Side-chain swaps in a minibinder against a Burkholderia ubonensis LprI family protein

The target, a lysozyme inhibitor LprI family protein or possibly one domain of it: PTATATVPTSSSRSRPPIPVIREEPYKKLLGALKDDPDSGLIPRTQIVSAQRTWVAFRDAECDFRTSASGGAHQWLIVNHAQCLAELTEQRTKVLEDYLKRAQDE

The starting binder, a helical design of 76 residues: SKKDEEYLSKFYAVEDMLFAVIRYTKEKNGKLSKEEQKMLKRIFKLQKEFPKSDDLEKAYDAFAKEFLKFKKYAAQ

The predicted pose of the binder on its target:
């Protein structure tokens, strides 16, 4: 199952069994959204801004959680990465819902 | 801009791979080596800087470069 990697600049795939998580819903959503500046409806531009802000929020939240859980452990960097992955999974579900709505006519 | 939109999408994809490689390394070895910890500190510094950058292409390139070094190291 060597699904095509969505990584834009890294190697096309890894030889070790590092999983390819899935096609990225954010990229699909960008392709499905259209701006109409004349009408003032610019949802594609707006989701770019919203996602950028959300990434900053995710990072700050996981910094807080990692510090609050006892910052001297050798597992700190792993726990931080796990927090990022958990919040990203939640956001992915929201983006998937947006994609479904954008694809409905 | 369209350029910003593309680099945000690319950044998100590389983050997903980073999380997967970290999980893989933890599962394989039970812990991160000192060298892996040093690489990840650099990577997460760049990761935090990306959303604040005035030049997303430059920020992405720096982040992706360090990730590729880590991925190659972890694959050994």

The site is largely helical. From the binder's first helix, Glu5 and Glu15 form salt bridges with target Arg44 and Arg58, respectively. Binder Phe19, Ile22, Leu40 and Phe44 cover a nonpolar patch that includes target Ile77, Ala81 and Leu84, while binder Gln47 and Lys48 meet the target's acidic Asp59 and Asp63. All structures and outcomes here are computed predictions, and none has been checked in the laboratory. Every swap is made in the binder, on the running best.

Trial 1. How does Phe19Tyr compare with the start?

Prediction: It comes out behind. Phe19, in the first helix, rests on target Leu84 and Ala85, and with tyrosine the binder has no reliable placement. The added hydroxyl may be hard to accommodate against these nonpolar side chains.

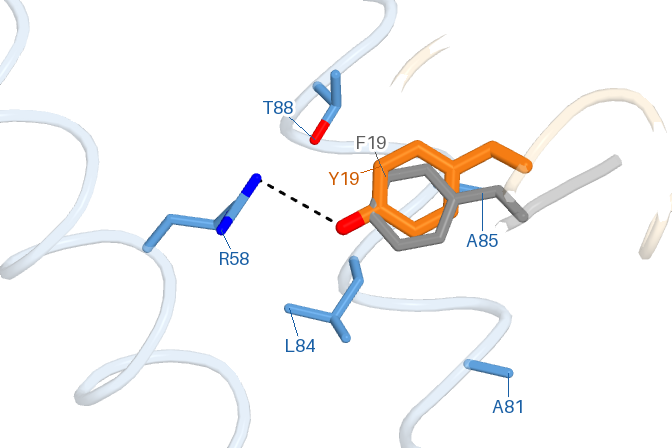
Phe19Tyr, with the old side chain in gray, the new one in orange and target residues, including Leu84 and Ala85, in blue. Throughout, dashed lines are the polar contacts of just the one model drawn; only those that persist from model to model count as bonds in the text.

Trial 2. What does Asp4Gln do?

Prediction: This variant falls behind the start, and its binding position is uncertain. Asp4, early in the first helix, only grazes target Arg52. Losing a negative charge near that arginine could matter, though so faint a contact explains little.

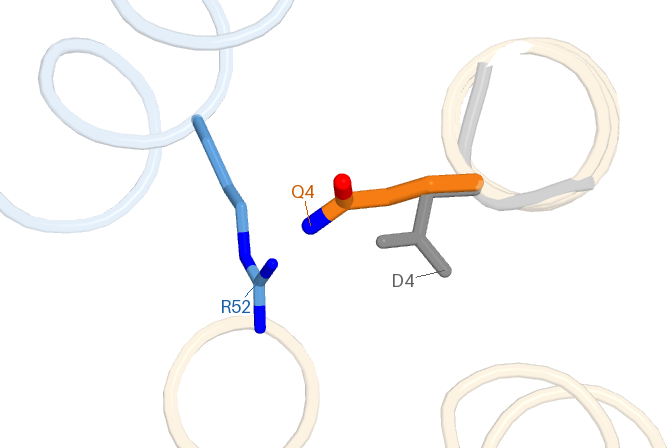
Asp4Gln laid onto the earlier design's pose, with target Arg52.

Trial 3. How does Phe11Arg + Gln47Lys + Lys52Asp fare?

Prediction: The trio ends up behind, with no dependable docking. Beforehand, Phe11 brushes target Val55, Gln47 in the second helix hydrogen-bonds to target Asp59, and Lys52 has no lasting partner. A new charge beside the valine or loss of the hydrogen bond might hurt, but the swaps cannot be judged separately.

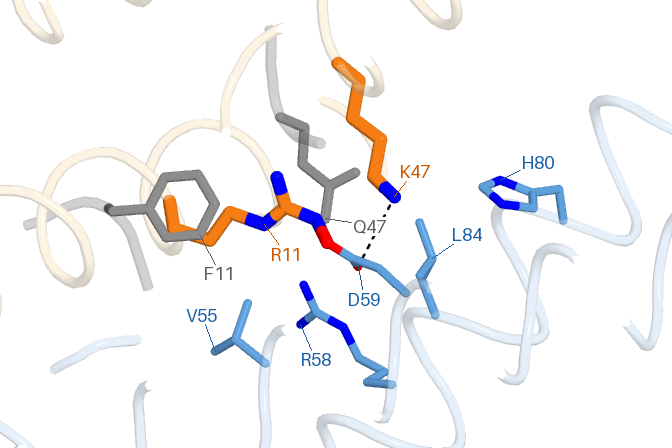
Gln47Lys and Phe11Arg, with target Val55, Arg58 and Asp59.

Trial 4. What comes of Gln37Glu?

Prediction: It comes out about level, so the start remains the running best. Gln37, in the second helix, lightly touches target Ile77, and the similarly sized glutamate skims both target Gln74 and Ile77. Elsewhere, binder Val21 leaves target Ile18. The position seems peripheral enough to tolerate a charge.

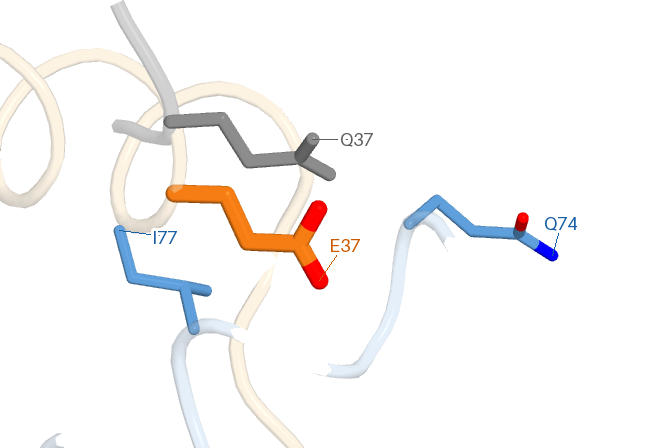
Gln37Glu beside target Gln74 and Ile77.

Trial 5. Where does Ser9Tyr land?

Prediction: Roughly even with the start, and it is not kept. Ser9, in the first helix, lies against target Tyr26, and the larger tyrosine also reaches target Lys27. Binder Glu5 gains target Leu30 while binder Val21 loses target Ile18, so the changes may offset one another.

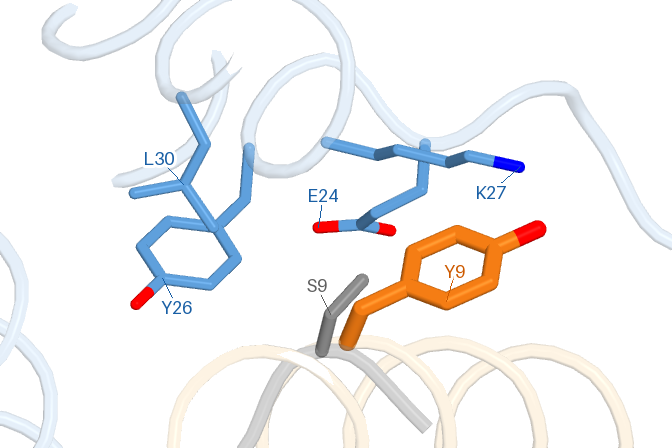
Ser9Tyr among target Glu24, Tyr26, Lys27 and Leu30.

Trial 6. What happens with Gln47Ala?

Prediction: The result is about a tie, and the start stays. Alanine cannot make glutamine's hydrogen bond to target Asp59 and only grazes target Leu84. The bond looks dispensable, although the binder sits differently, which clouds the comparison.

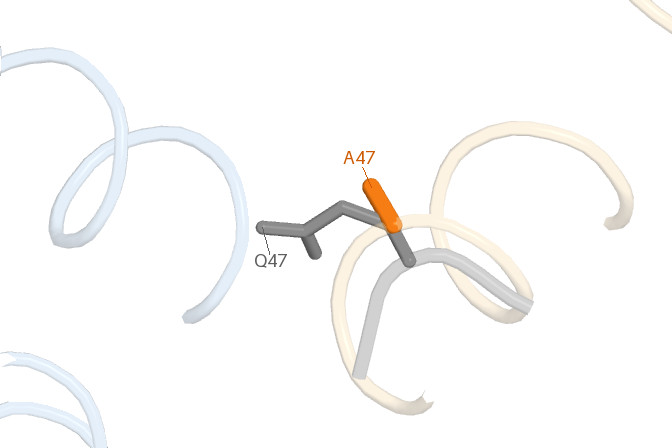
Gln47Ala, with the old binder laid onto the new pose.

Trial 7. How does the design respond to Glu5Ser?

Prediction: It drops behind. Glu5 forms a salt bridge with target Arg44 and leans on target Val48, whereas the serine variant finds no convincing fit. A short, neutral side chain probably lacks both the reach and the charge to hold that arginine.

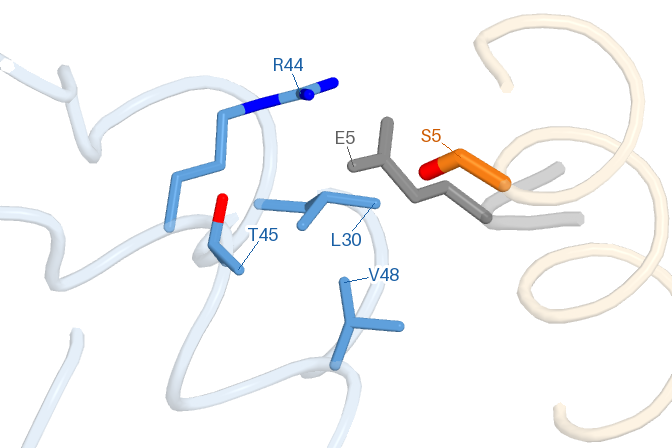
Glu5Ser, with target Leu30, Arg44, Thr45 and Val48.

Trial 8. What is the effect of Tyr12Leu + Gly30Ile + Phe44Leu?

Prediction: This combination finishes behind, with its placement unresolved. In the start, Tyr12 lies on target Glu24 and Tyr26, the loop residue Gly30 brushes target Trp75, and Phe44 spans target Ile77, His80, Ala81 and Leu84. Removing broad rings or restricting a flexible loop could each be responsible.

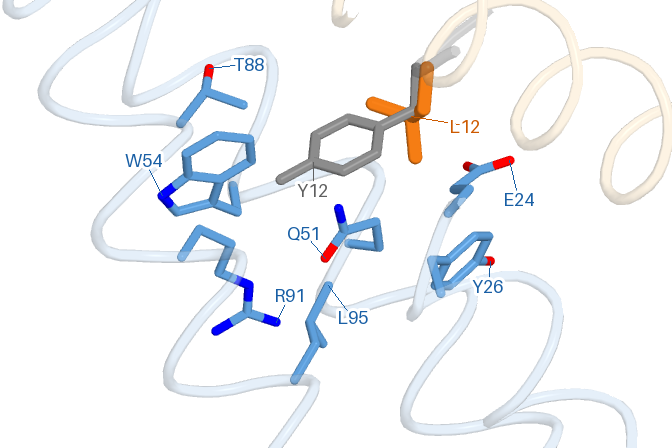
Tyr12Leu, with target residues including Glu24, Tyr26 and Gln51.

Trial 9. How does Ser9Trp compare?

Prediction: Tryptophan comes out behind. Serine's contact with target Tyr26 gives way to a complex that cannot be modelled with confidence. Since tyrosine is tolerated here, the particular shape of the double ring may matter more than bulk alone.

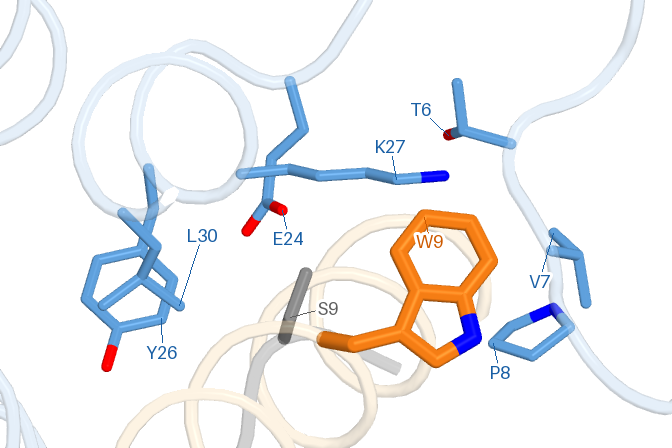
Ser9Trp laid onto the earlier design's pose, with target residues including Tyr26, Lys27 and Leu30.

Trial 10. What does Phe19Tyr + Phe44Met + Lys52Glu do?

Prediction: It lands behind the start, with no clear binding position. Both phenylalanines sit on the patch around target Leu84, while binder Lys52 makes no steady contact. Phe19Tyr is unfavorable alone and could account for the result, leaving the other swaps' effects unknown.

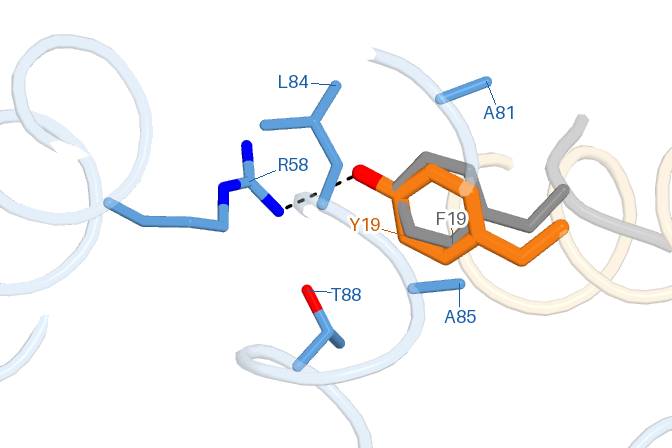
Phe19Tyr, with target Arg58, Ala81, Leu84, Ala85 and Thr88.

Trial 11. Where does Ser9Gln land?

Prediction: Behind the start. Serine rests on target Tyr26, but the glutamine variant has no trustworthy placement. With tyrosine level and both glutamine and tryptophan behind, neither size nor polarity gives a simple rule, and the contacts leave this unexplained.

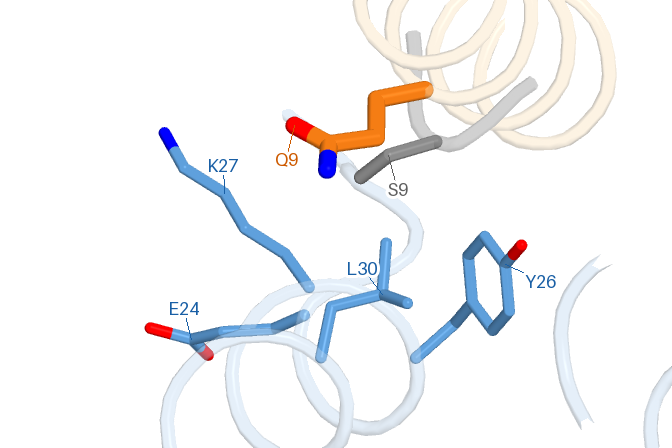
Ser9Gln among target Glu24, Tyr26, Lys27 and Leu30.

Trial 12. What comes of Ala13Ser?

Prediction: It comes out ahead and becomes the running best. Ala13, in the first helix, scarcely reaches target Glu24, and serine has no steady partner at all. The binder shifts, however, bringing its Asp4 and Tyr7 onto target Arg52 and its Phe11 onto target Val55. Meanwhile, binder Leu8, Phe19 and Val21 lose target Arg52, Leu84 and Ile18, respectively. The benefit appears to be indirect, arising from how the helix sits.

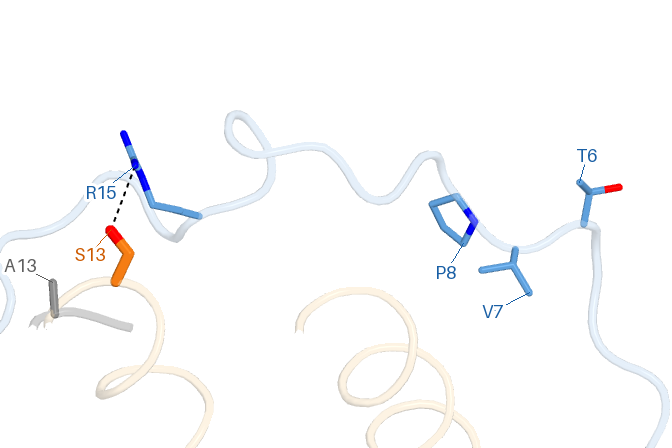
Ala13Ser, with target Thr6, Val7, Pro8 and Arg15.

Trial 13. How does Phe11Glu fare?

Prediction: It falls far behind the running best. Phe11 now lies against target Val55 and Arg58, and with glutamate no reliable complex emerges. Although an acid could in principle pair with the arginine, the ring's nonpolar surface seems much more useful here.

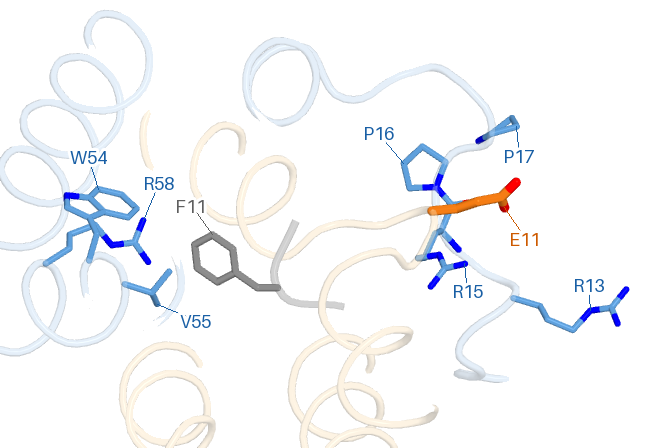
Phe11Glu laid onto the earlier design's pose, with target residues including Trp54, Val55 and Arg58.

Trial 14. What happens with Leu8Ser?

Prediction: The variant comes out far behind, and its docking is uncertain. Leu8, about a helical turn from binder Phe11, nestles among target Tyr26, Val48 and Gln51. Small, polar serine would probably leave that space unfilled.

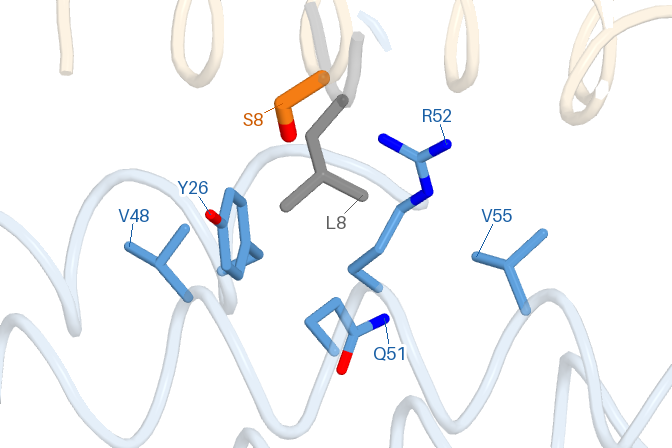
Leu8Ser laid onto the earlier design's pose, with target residues including Tyr26, Val48 and Gln51.

Trial 15. What is the effect of Tyr12Phe + Lys26Leu + Gln37Glu?

Prediction: Together they come out far ahead, and all three join Ala13Ser in the running best. Tyr12 touches target Arg22, Glu23 and Tyr26 and hydrogen-bonds to target Gln51; phenylalanine, lacking the hydroxyl, settles against target Glu23, Tyr26, Lys27 and Leu30. Late in the first helix, Leu26 keeps lysine's contact with target Gln82 and adds target Ala81. Gln37 rests on target Gln74 and Ile77, whereas glutamate only skims those and target His73.

The binder also shifts. Its Phe11, Arg23 and Lys48 gain target Tyr26, Ile18 and Asp59, respectively, while its Asp4, Glu5 and Leu8 lose target Arg52, Val48 and Gln51. Better nonpolar packing at binder positions 12 and 26 is a plausible cause, since Gln37Glu alone is level on the starting design, but no single swap can be credited.

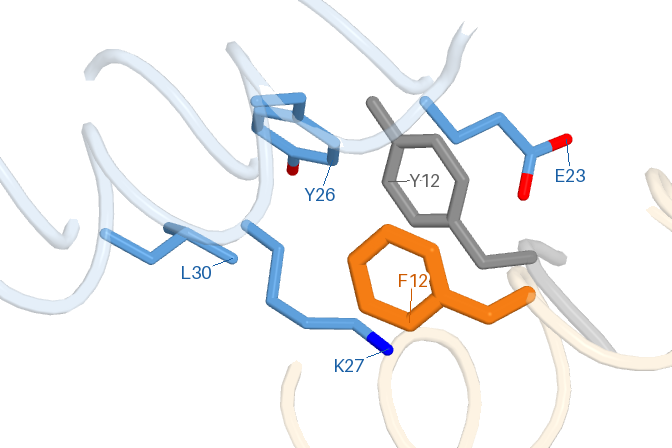
Tyr12Phe, with the old binder laid onto the new pose, among target Glu23, Tyr26, Lys27 and Leu30.

Trial 16. How does the design respond to Phe11Asp?

Prediction: It ends up far behind. The ring at this stage covers target Tyr26 and Val55, and aspartate leaves the binder without a convincing fit. As with glutamate, the likely cost is putting a charge where a hydrophobic surface is wanted.

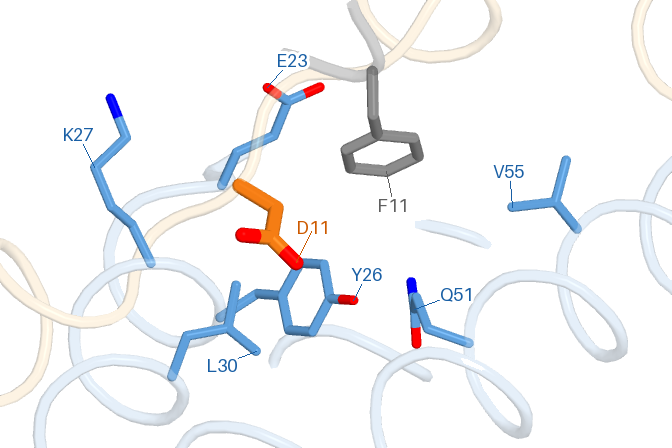
Phe11Asp laid onto the earlier design's pose, with target residues including Tyr26 and Val55.

Trial 17. What does Tyr7Leu do?

Prediction: It puts the design behind the running best. Tyr7, in the first helix, lies against target Arg52, while leucine holds no lasting contact. As the binder shifts, its Glu5 and Leu8 regain target Val48 and Gln51, and its Ser9 hydrogen-bonds to target Glu23. However, binder Phe11, Phe12 and Ile22 lose target Tyr26, Lys27 and Leu84, respectively. Aromatic rings pair well with arginine, and this pairing may help position the helix.

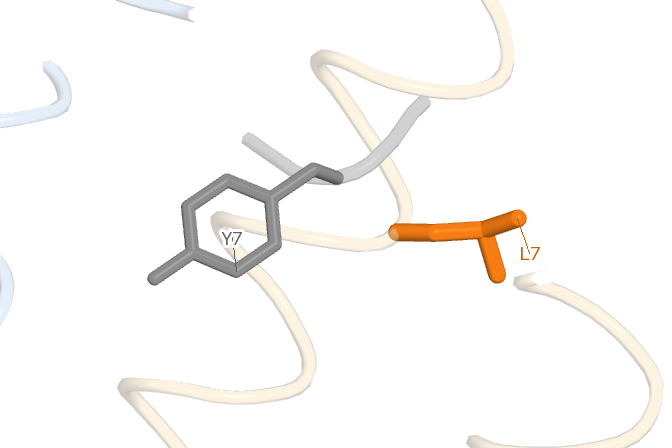
Tyr7Leu, with the old binder laid onto the new pose.

Trial 18. How does Lys41Ile compare?

Prediction: It comes out ahead and is kept. Lys41, in the second helix, hydrogen-bonds to target His73, and isoleucine trades that bond for packing against target Ile77. Target Gln74 also gains hydrogen bonds with binder Glu37 and, through a backbone interaction, binder Leu32. A branched, nonpolar side chain probably suits this patch and may help its neighbors settle.

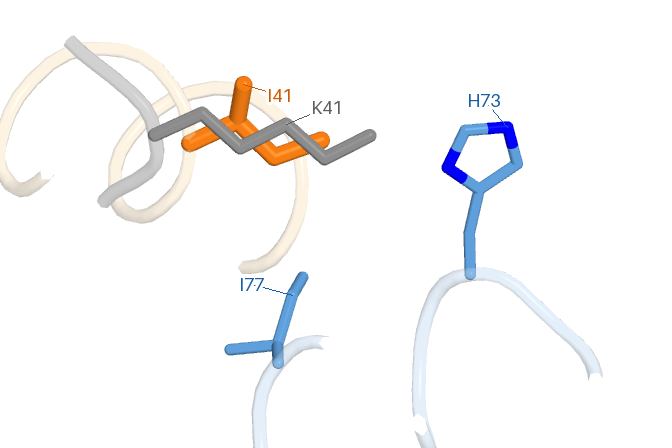
Lys41Ile beside target His73 and Ile77.

The overall best carries Tyr12Phe + Ala13Ser + Lys26Leu + Gln37Glu + Lys41Ile. It comes out far ahead of the start in the prediction, with a confidently modelled interface.

Its sequence: SKKDEEYLSKFFSVEDMLFAVIRYTLEKNGKLSKEEEKMLIRIFKLQKEFPKSDDLEKAYDAFAKEFLKFKKYAAQ

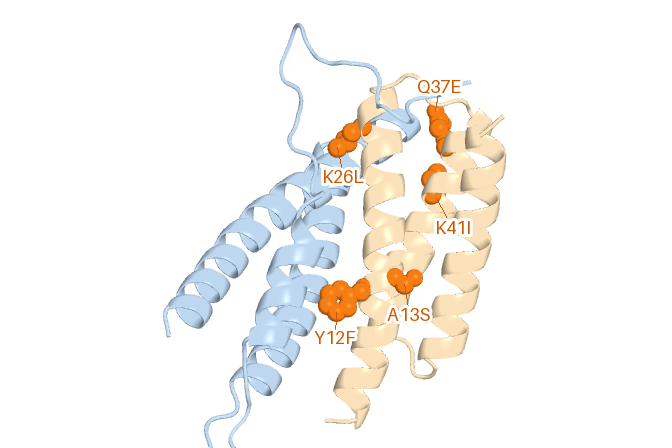
The whole final complex, with the target in pale blue, the binder in pale orange and side chains that differ from the start as orange spheres.

What does this target want from a binder? The predictions favor a first helix with a hydrophobic face: Leu8, Phe11 and Phe12 around target Tyr26, Leu30 and Val55, and aromatic Tyr7 against target Arg52. They also favor nonpolar cover for target Ile77, Ala81 and Leu84, supplied by binder Ile22, Leu26, Leu40, Ile41 and Phe44, though of these only position 41 is tested alone. Phenylalanine is preferred to tyrosine at binder position 19, and serine at 13 seems to help indirectly.

Around this core, the favored design matches charges, pairing binder Glu5 with target Arg44, binder Glu15 with target Arg58, and binder Lys48 with target Asp63. Only the first of those pairs is probed by a swap. The binder's loop at positions 30 to 32 and its Glu37 add hydrogen bonds to target Gln74.

The predictions argue most strongly against an acid at binder position 11 or serine at 8. They also discourage giving up the acids at 4 and 5 or the ring at 7, and placing tryptophan or glutamine at 9.